# Design review of an antibody Fv against an alphaproteobacterial thioesterase

The target was a thioesterase from Alphaproteobacteria.

Target sequence: MYPVVRMLKEMVKNRNADPLPLTGTHVSQHICWPWDIDIWMELNNGRTLTLLDLGRIPLAMRIGLIKVMRRERWSMTMAGVTVRYRRRIRTFERFEIHSRAICWDDKFIYLEQSSWKRDGECANHALYRAALTDRNGIVPPARIAEAMGVEATSPEIPEFAKAWIAAEALRPWPPMQD

Starting Fv: VH: QVQLVQSGAEVKKPGASVKVSCKASGYTFDEDSNHWVRQAPGQGLEYMGWISPADGITNYAQKFQGRVTMTRDTSISTVYMEVRRLRSDDTAVYYCATTDDGSLVWGQGTLVTVSS VL: DIVMTQSPSSLSASVGDRVTITCRASQNINDDLHWYQHEPGKAPKLLIYAADNLAGGVTSRFSGSGSGTDFTLTISTLQPEDFATYYCLQMYGWIATFGGGTKVDIK

All structures and binding outcomes described here were predicted by computer, and none was measured.

## The contacts at Phe92, Trp33 and Arg90

H:histidine 35 to arginine: predicted binding deteriorated sharply versus the baseline, the best design so far and at this point the starting Fv. (H: and L: mark the binder's heavy and light chains, each numbered sequentially; target residues have no prefix.) H:His35, in CDR-H1, had rested against Phe92, and the variant could not be placed reliably on the target. A long, charged side chain probably suited that aromatic contact poorly.

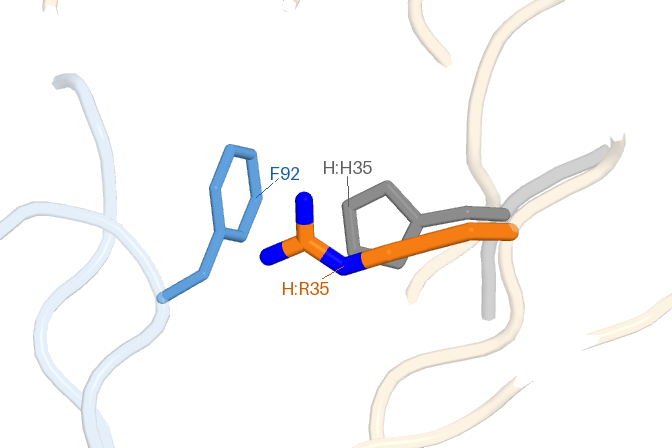
H:histidine 35 to arginine, overlaid on the baseline pose beside Phe92, with the old side chain gray, the new one orange and target residues blue. Throughout, dashed lines are the polar contacts of just the one model drawn; the text counts only contacts that most of the models share.

Between the baseline and the variant with H:serine 52 to aspartate and L:aspartate 32 to arginine, the better predicted binder was the baseline, by far. H:Ser52 had lain against Trp33 and L:Asp32 against Arg90, and the variant gave no trustworthy complex. Either a carboxylate beside the indole or a positive charge facing Arg90 could have been responsible.

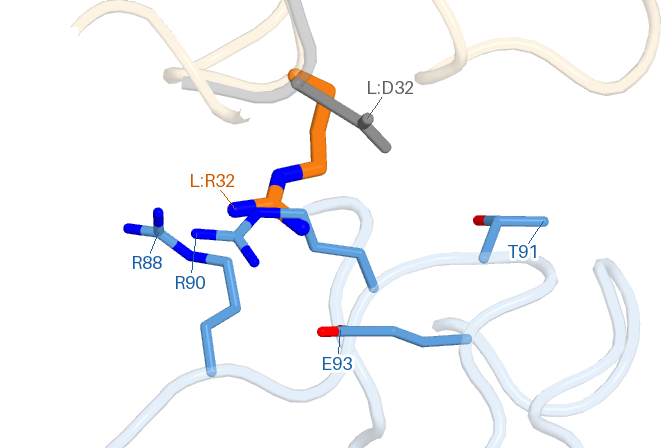
L:aspartate 32 to arginine, overlaid on the baseline pose with Arg88, Arg90, Thr91 and Glu93.

## CDR-H3 and CDR-L1 at the arginine-bearing loops

H:aspartate 101 to glutamate and L:aspartate 32 to glutamate on the binder: predicted binding was down against the baseline. H:Asp101 had hydrogen-bonded to the backbone of Asp119, while L:Asp32 had met Arg90. Both substitutions kept the charge, which suggested that extra length was unwelcome at one site or both, but the variant's placement was too uncertain to show how.

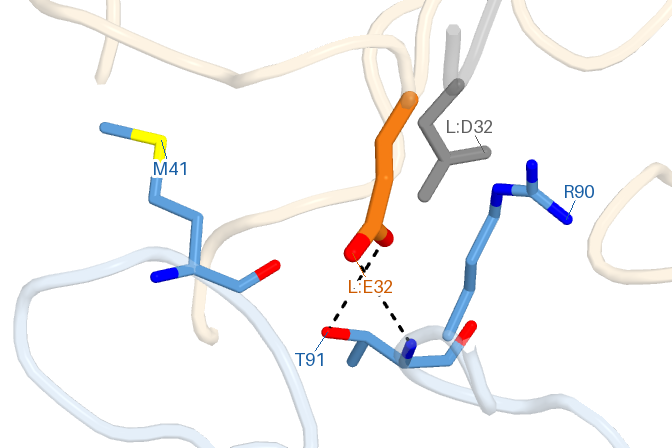
L:aspartate 32 to glutamate, with Met41, Arg90 and Thr91.

H:aspartate 101 to glycine, when placed in the baseline, left predicted binding about where it was. The hydrogen bond to Asp119 disappeared, and the glycine only grazed Glu93 and Arg118. L:Tyr92 also lost its backbone hydrogen bond to Thr91. The aspartate therefore seemed to contribute little on balance, though with no gain from removing it the baseline stood.

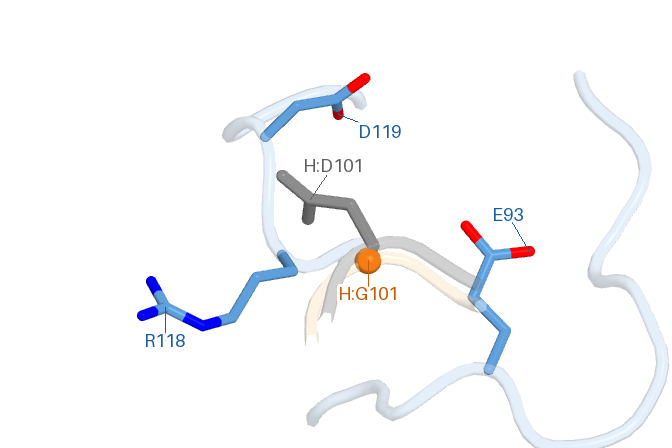
H:aspartate 101 to glycine, with Glu93, Arg118 and Asp119.

I'd call H:aspartate 100 to glutamate with L:asparagine 30 to histidine neutral for predicted binding. H:Asp100 had formed salt bridges with Arg94 and Arg118, and the glutamate kept only the latter. L:His30 stayed against Arg88 but traded the asparagine's hydrogen bond to the Trp40 backbone for contact with Met41. The effects may have been small or may have cancelled, and neither substitution was kept.

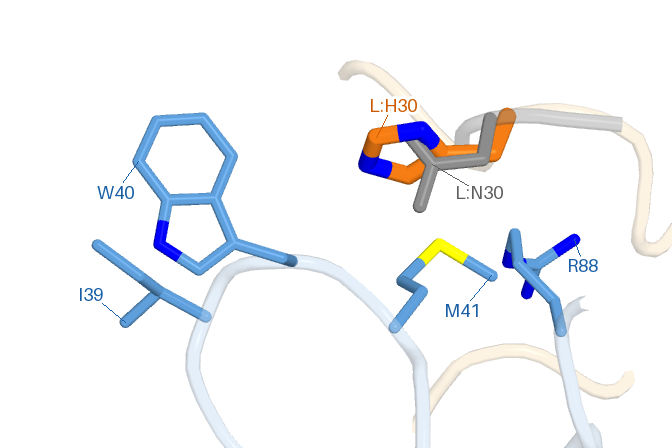
L:asparagine 30 to histidine, with Ile39, Trp40, Met41 and Arg88.

## The N-terminal helix and the CDR-L3 contacts

H:alanine 54 to leucine with L:tyrosine 92 to glycine: predicted binding improved over the baseline. In CDR-H2, H:Ala54 had scarcely reached Lys9, whereas the leucine lay against Val5, Arg6 and Lys9. L:Gly92 gave up the tyrosine's packing against Met41 and the backbone hydrogen bond to Thr91, and H:Asp30 lost its backbone hydrogen bond to Lys9.

Leucine can cover both a valine and the aliphatic stems of basic residues, so it was a plausible source of the gain, but neither substitution was tested alone. Both entered the baseline.

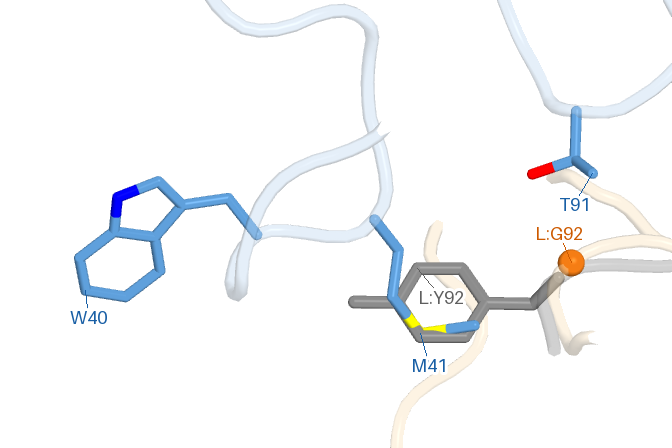
L:tyrosine 92 to glycine, with Trp40, Met41 and Thr91.

Of the new baseline and the variant with H:serine 33 to aspartate and L:methionine 91 to threonine, the baseline was predicted to bind far better. H:Ser33 had touched Trp33 and Phe92, and L:Met91 had also packed against Phe92. No dependable pose emerged. Burying a charge among aromatic rings and shortening a hydrophobic contact were both possible causes.

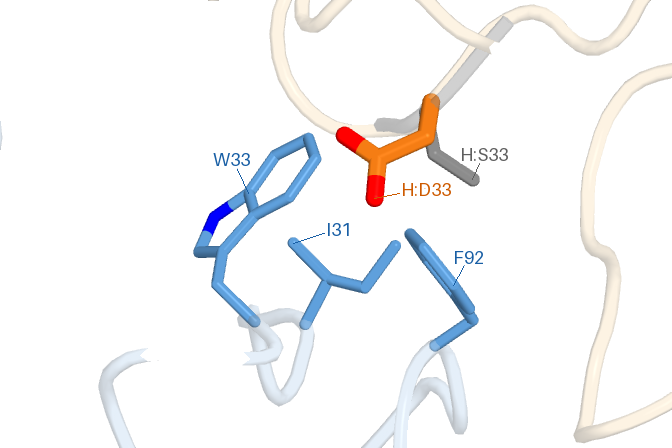
H:serine 33 to aspartate, overlaid on the baseline pose with Ile31, Trp33 and Phe92.

## Around Arg94 and Arg118

With H:aspartate 32 to asparagine and L:aspartate 32 to serine on the binder, predicted binding fell below the baseline. The salt bridge and packing between H:Asp32 and Arg94 gave way to a hydrogen bond. L:Asp32, which in this baseline formed a salt bridge with Arg90, became a serine that hardly reached it. New contacts elsewhere, including L:Asn30 with the Met41 backbone, apparently did not make up for neutralizing two acids that faced arginines.

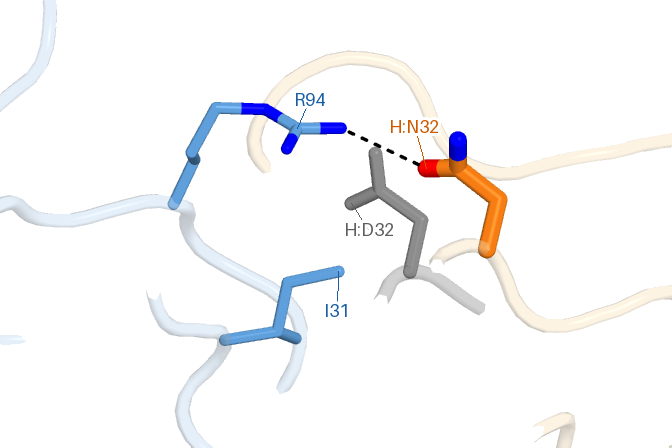
H:aspartate 32 to asparagine, with Ile31 and Arg94.

H:aspartate 101 to leucine, when placed in the baseline, shifted predicted binding favorably. The aspartate had by now only brushed Arg118 and Asp119, while the leucine packed against both. H:Asp100 also regained a salt bridge with Arg94, and H:Glu31 gained packing against Lys9. Since glycine had been neutral here in an earlier background, added nonpolar contact seemed a better explanation than loss of the charge alone. The leucine was carried forward.

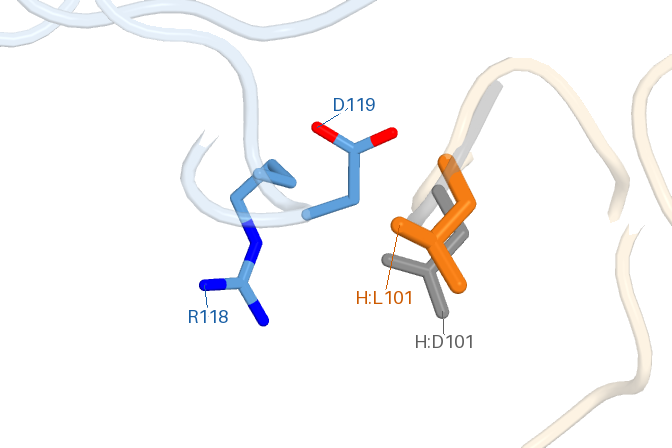
H:aspartate 101 to leucine, with Arg118 and Asp119.

## Phe92 and the charged rim

I'd call H:glutamate 31 to histidine with L:methionine 91 to asparagine a heavy loser for predicted binding. H:Glu31 had formed salt bridges with Lys9 and Lys13, despite sitting near the like charge of Glu10, and L:Met91 had covered Phe92. The variant could not be positioned with confidence. It removed an acid from the lysines and made a hydrophobic contact polar, and either might have done the damage.

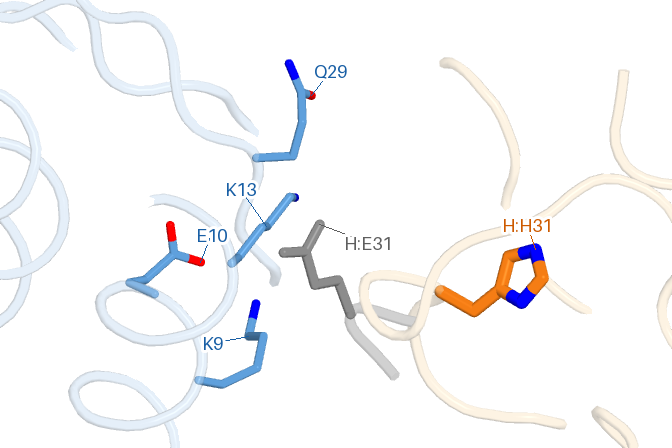
H:glutamate 31 to histidine, overlaid on the baseline pose with Lys9, Glu10, Lys13 and Gln29.

H:aspartate 55 to alanine with H:threonine 99 to proline: computed binding deteriorated greatly versus the baseline. H:Asp55 had only skimmed Trp35, and the alanine made no consistent contact. H:Pro99 packed against Phe92 and kept the backbone hydrogen bond to Arg94, but lost the threonine's hydrogen bond to the Phe92 backbone. That loss, or proline's constraint on CDR-H3, may have mattered, although an indirect role for H:Asp55 was not excluded.

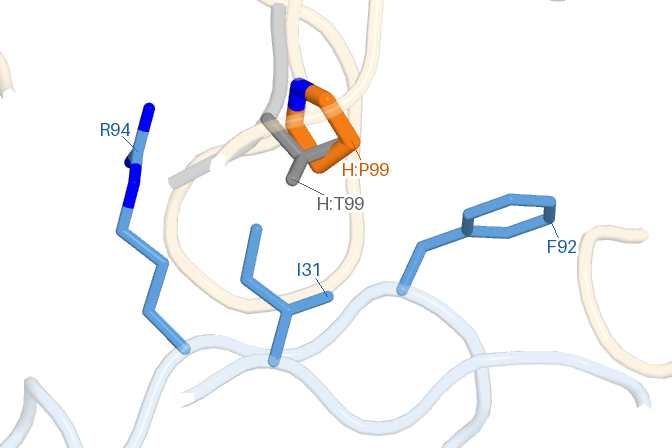
H:threonine 99 to proline, with Ile31, Phe92 and Arg94.

Between the baseline and the variant with H:leucine 101 to tyrosine and L:alanine 50 to glutamine, the better predicted binder was the baseline. The tyrosine met Arg118 and Asp119 as the leucine had. In CDR-L2, where the alanine had barely reached Arg90, the glutamine hydrogen-bonded to both Arg90 and Glu93. H:Thr99 gained packing against Phe92, while H:Asp100 lost its salt bridge with Arg94. These mostly favorable-looking changes did not clearly explain the decline.

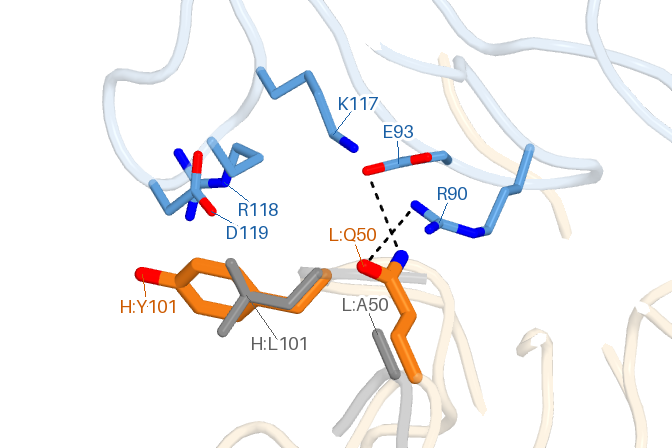
H:leucine 101 to tyrosine and L:alanine 50 to glutamine, with Arg90, Glu93, Lys117, Arg118 and Asp119.

H:glutamate 31 to aspartate on the binder: predicted binding was flat against the baseline. The shorter acid stopped packing against Lys9 but kept both lysine salt bridges, the contact with Gln29 and the proximity to Glu10. Charge seemed to matter more than length here, and the glutamate stayed.

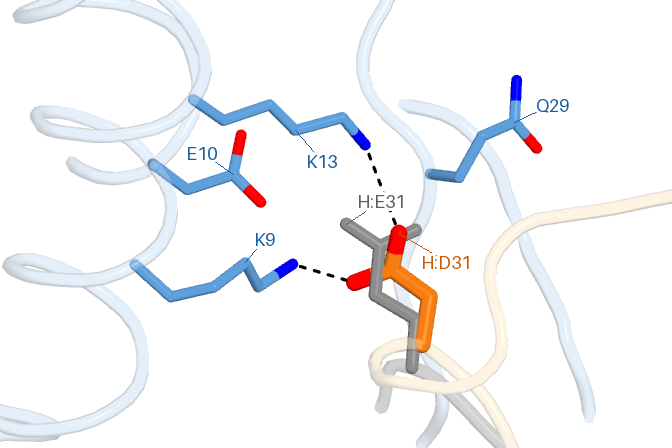
H:glutamate 31 to aspartate, with Lys9, Glu10, Lys13 and Gln29.

H:aspartate 32 to glycine and L:tyrosine 49 to leucine, when placed in the baseline, shifted predicted binding very unfavorably. H:Asp32 had packed against Arg94 and paired with its charge, whereas the framework residue L:Tyr49 had only grazed Asp119. The variant had no reliable pose. Losing the salt bridge and loosening CDR-H1 offered one explanation, though the tyrosine might also have supported neighboring loops.

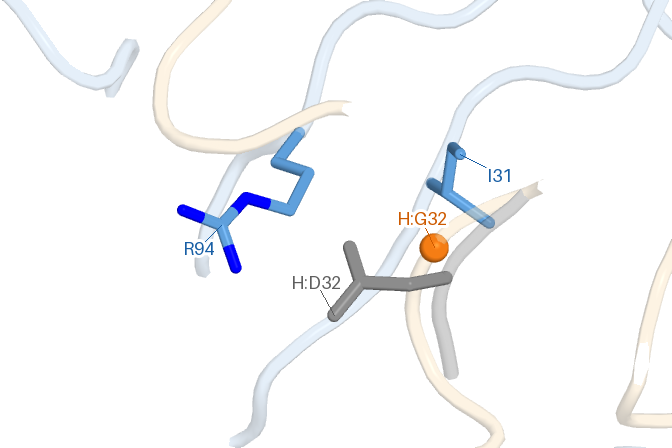
H:aspartate 32 to glycine, overlaid on the baseline pose with Ile31 and Arg94.

## The aromatic patch under CDR-H2

I'd call H:tryptophan 50 to lysine a loser for predicted binding, by a wide margin. The indole had spanned Trp33, Pro34, Trp35 and Phe92, and with lysine the complex could no longer be modelled confidently. A flexible, charged chain was presumably a poor replacement for a broad ring on this hydrophobic surface.

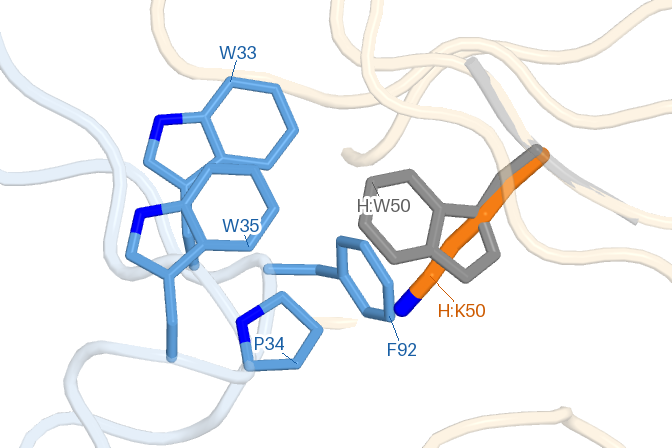
H:tryptophan 50 to lysine, overlaid on the baseline pose with Trp33, Pro34, Trp35 and Phe92.

H:tryptophan 50 to leucine: predicted binding deteriorated versus the baseline, though less than with lysine. Leucine still reached Trp33, Trp35 and Phe92 but missed Pro34. Some new packing appeared nearby, yet CDR-H3 lost the bonds from H:Thr99 and H:Asp100 to Arg94, as well as the contact between H:Leu101 and Asp119. Hydrophobicity appeared to preserve the pose, with the full ring needed for the better fit.

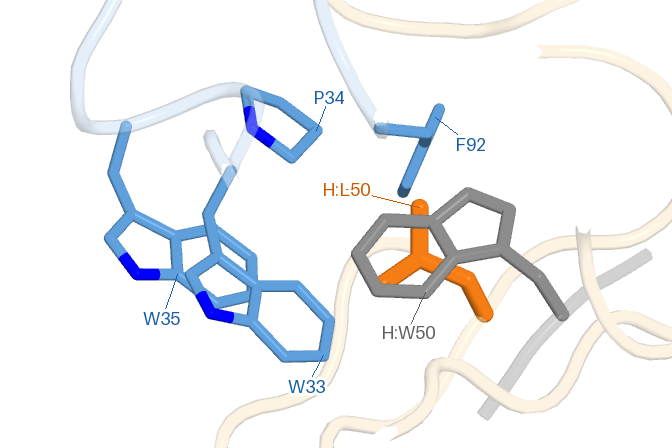
H:tryptophan 50 to leucine, with Trp33, Pro34, Trp35 and Phe92.

## The CDR-H2 turn and CDR-L1

Of the baseline and the variant with H:proline 53 to serine and L:aspartate 32 to asparagine, the better predicted binder was the variant. H:Pro53 had made only glancing contact with Trp33, and the serine had no steady partner. L:Asn32 exchanged the aspartate's salt bridges with Arg88 and Arg90 for a hydrogen bond to the Met41 backbone.

Elsewhere, H:Asp30 took over the Lys13 salt bridge from H:Glu31, which gained contact with Arg6 and a hydrogen bond to Trp33. H:Asp100 lost its bridge to Arg94, and L:Asn30 its packing against Arg88. Removing the proline may have let the heavy-chain loops settle differently, or the amide may have suited CDR-L1 better; the pair did not separate these possibilities. Both substitutions were kept.

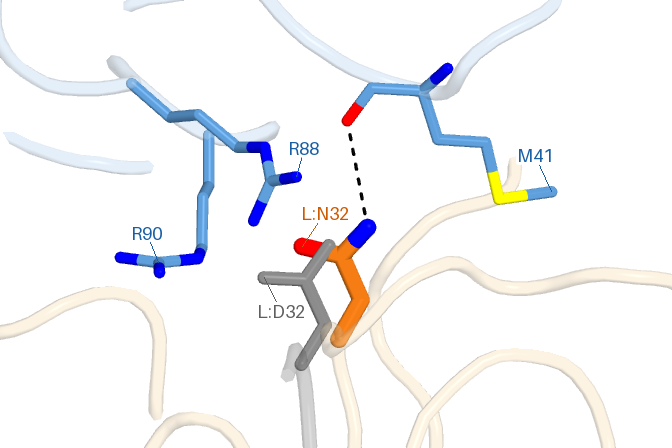
L:aspartate 32 to asparagine, with Met41, Arg88 and Arg90.

## The whole interface

That variant was the best design overall, with a confidently modelled interface and far better predicted binding than the start. It carried H:proline 53 to serine, H:alanine 54 to leucine, H:aspartate 101 to leucine, L:aspartate 32 to asparagine and L:tyrosine 92 to glycine.

Final Fv: VH: QVQLVQSGAEVKKPGASVKVSCKASGYTFDEDSNHWVRQAPGQGLEYMGWISSLDGITNYAQKFQGRVTMTRDTSISTVYMEVRRLRSDDTAVYYCATTDLGSLVWGQGTLVTVSS VL: DIVMTQSPSSLSASVGDRVTITCRASQNINDNLHWYQHEPGKAPKLLIYAADNLAGGVTSRFSGSGSGTDFTLTISTLQPEDFATYYCLQMGGWIATFGGGTKVDIK

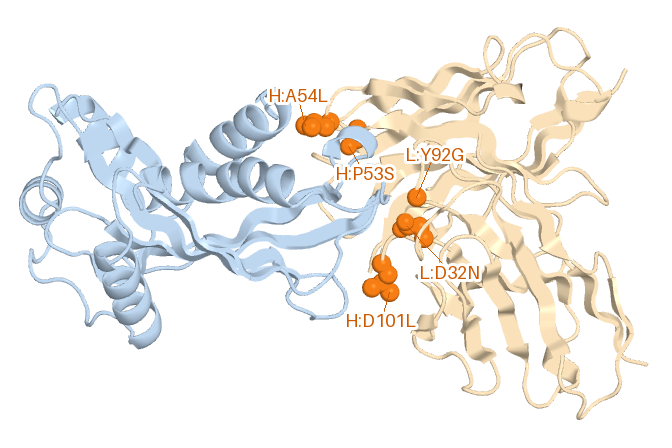
The whole final complex, with the target pale blue, the binder pale orange and side chains that differ from the start as orange spheres.

The predictions favored an uncharged core over the target's Trp33, Pro34, Trp35 and Phe92. Single substitutions supported keeping the large aromatic H:Trp50 and the compact H:His35. Evidence for the small H:Ser33, hydrophobic L:Met91 and hydrogen-bonding H:Thr99 came only from pairs, while H:Ile57 and L:Trp94 covered the same patch but were never varied.

Around that core, the predictions favored acids facing basic residues: H:Asp32 at Arg94, an acid of either length at H:31 near Lys9, and H:Asp100 at Arg118. They also favored aliphatic packing at the edges, most clearly H:Leu101 against Arg118 and Asp119, and probably H:Leu54 against the N-terminal helix. At L:32, asparagine belonged to an improved variant and arginine, glutamate and serine to poorer ones, always alongside a second substitution.

The changes to avoid, by these predictions, were new charges in the aromatic core, a smaller side chain at H:50 and, less certainly, loss of the acid at H:31 or H:32 or a proline at H:99. Extra polar bonds were no guarantee: a variant that added hydrogen bonds to Arg90 and Glu93 was predicted to bind worse, while one that gave up salt bridges was predicted to bind best.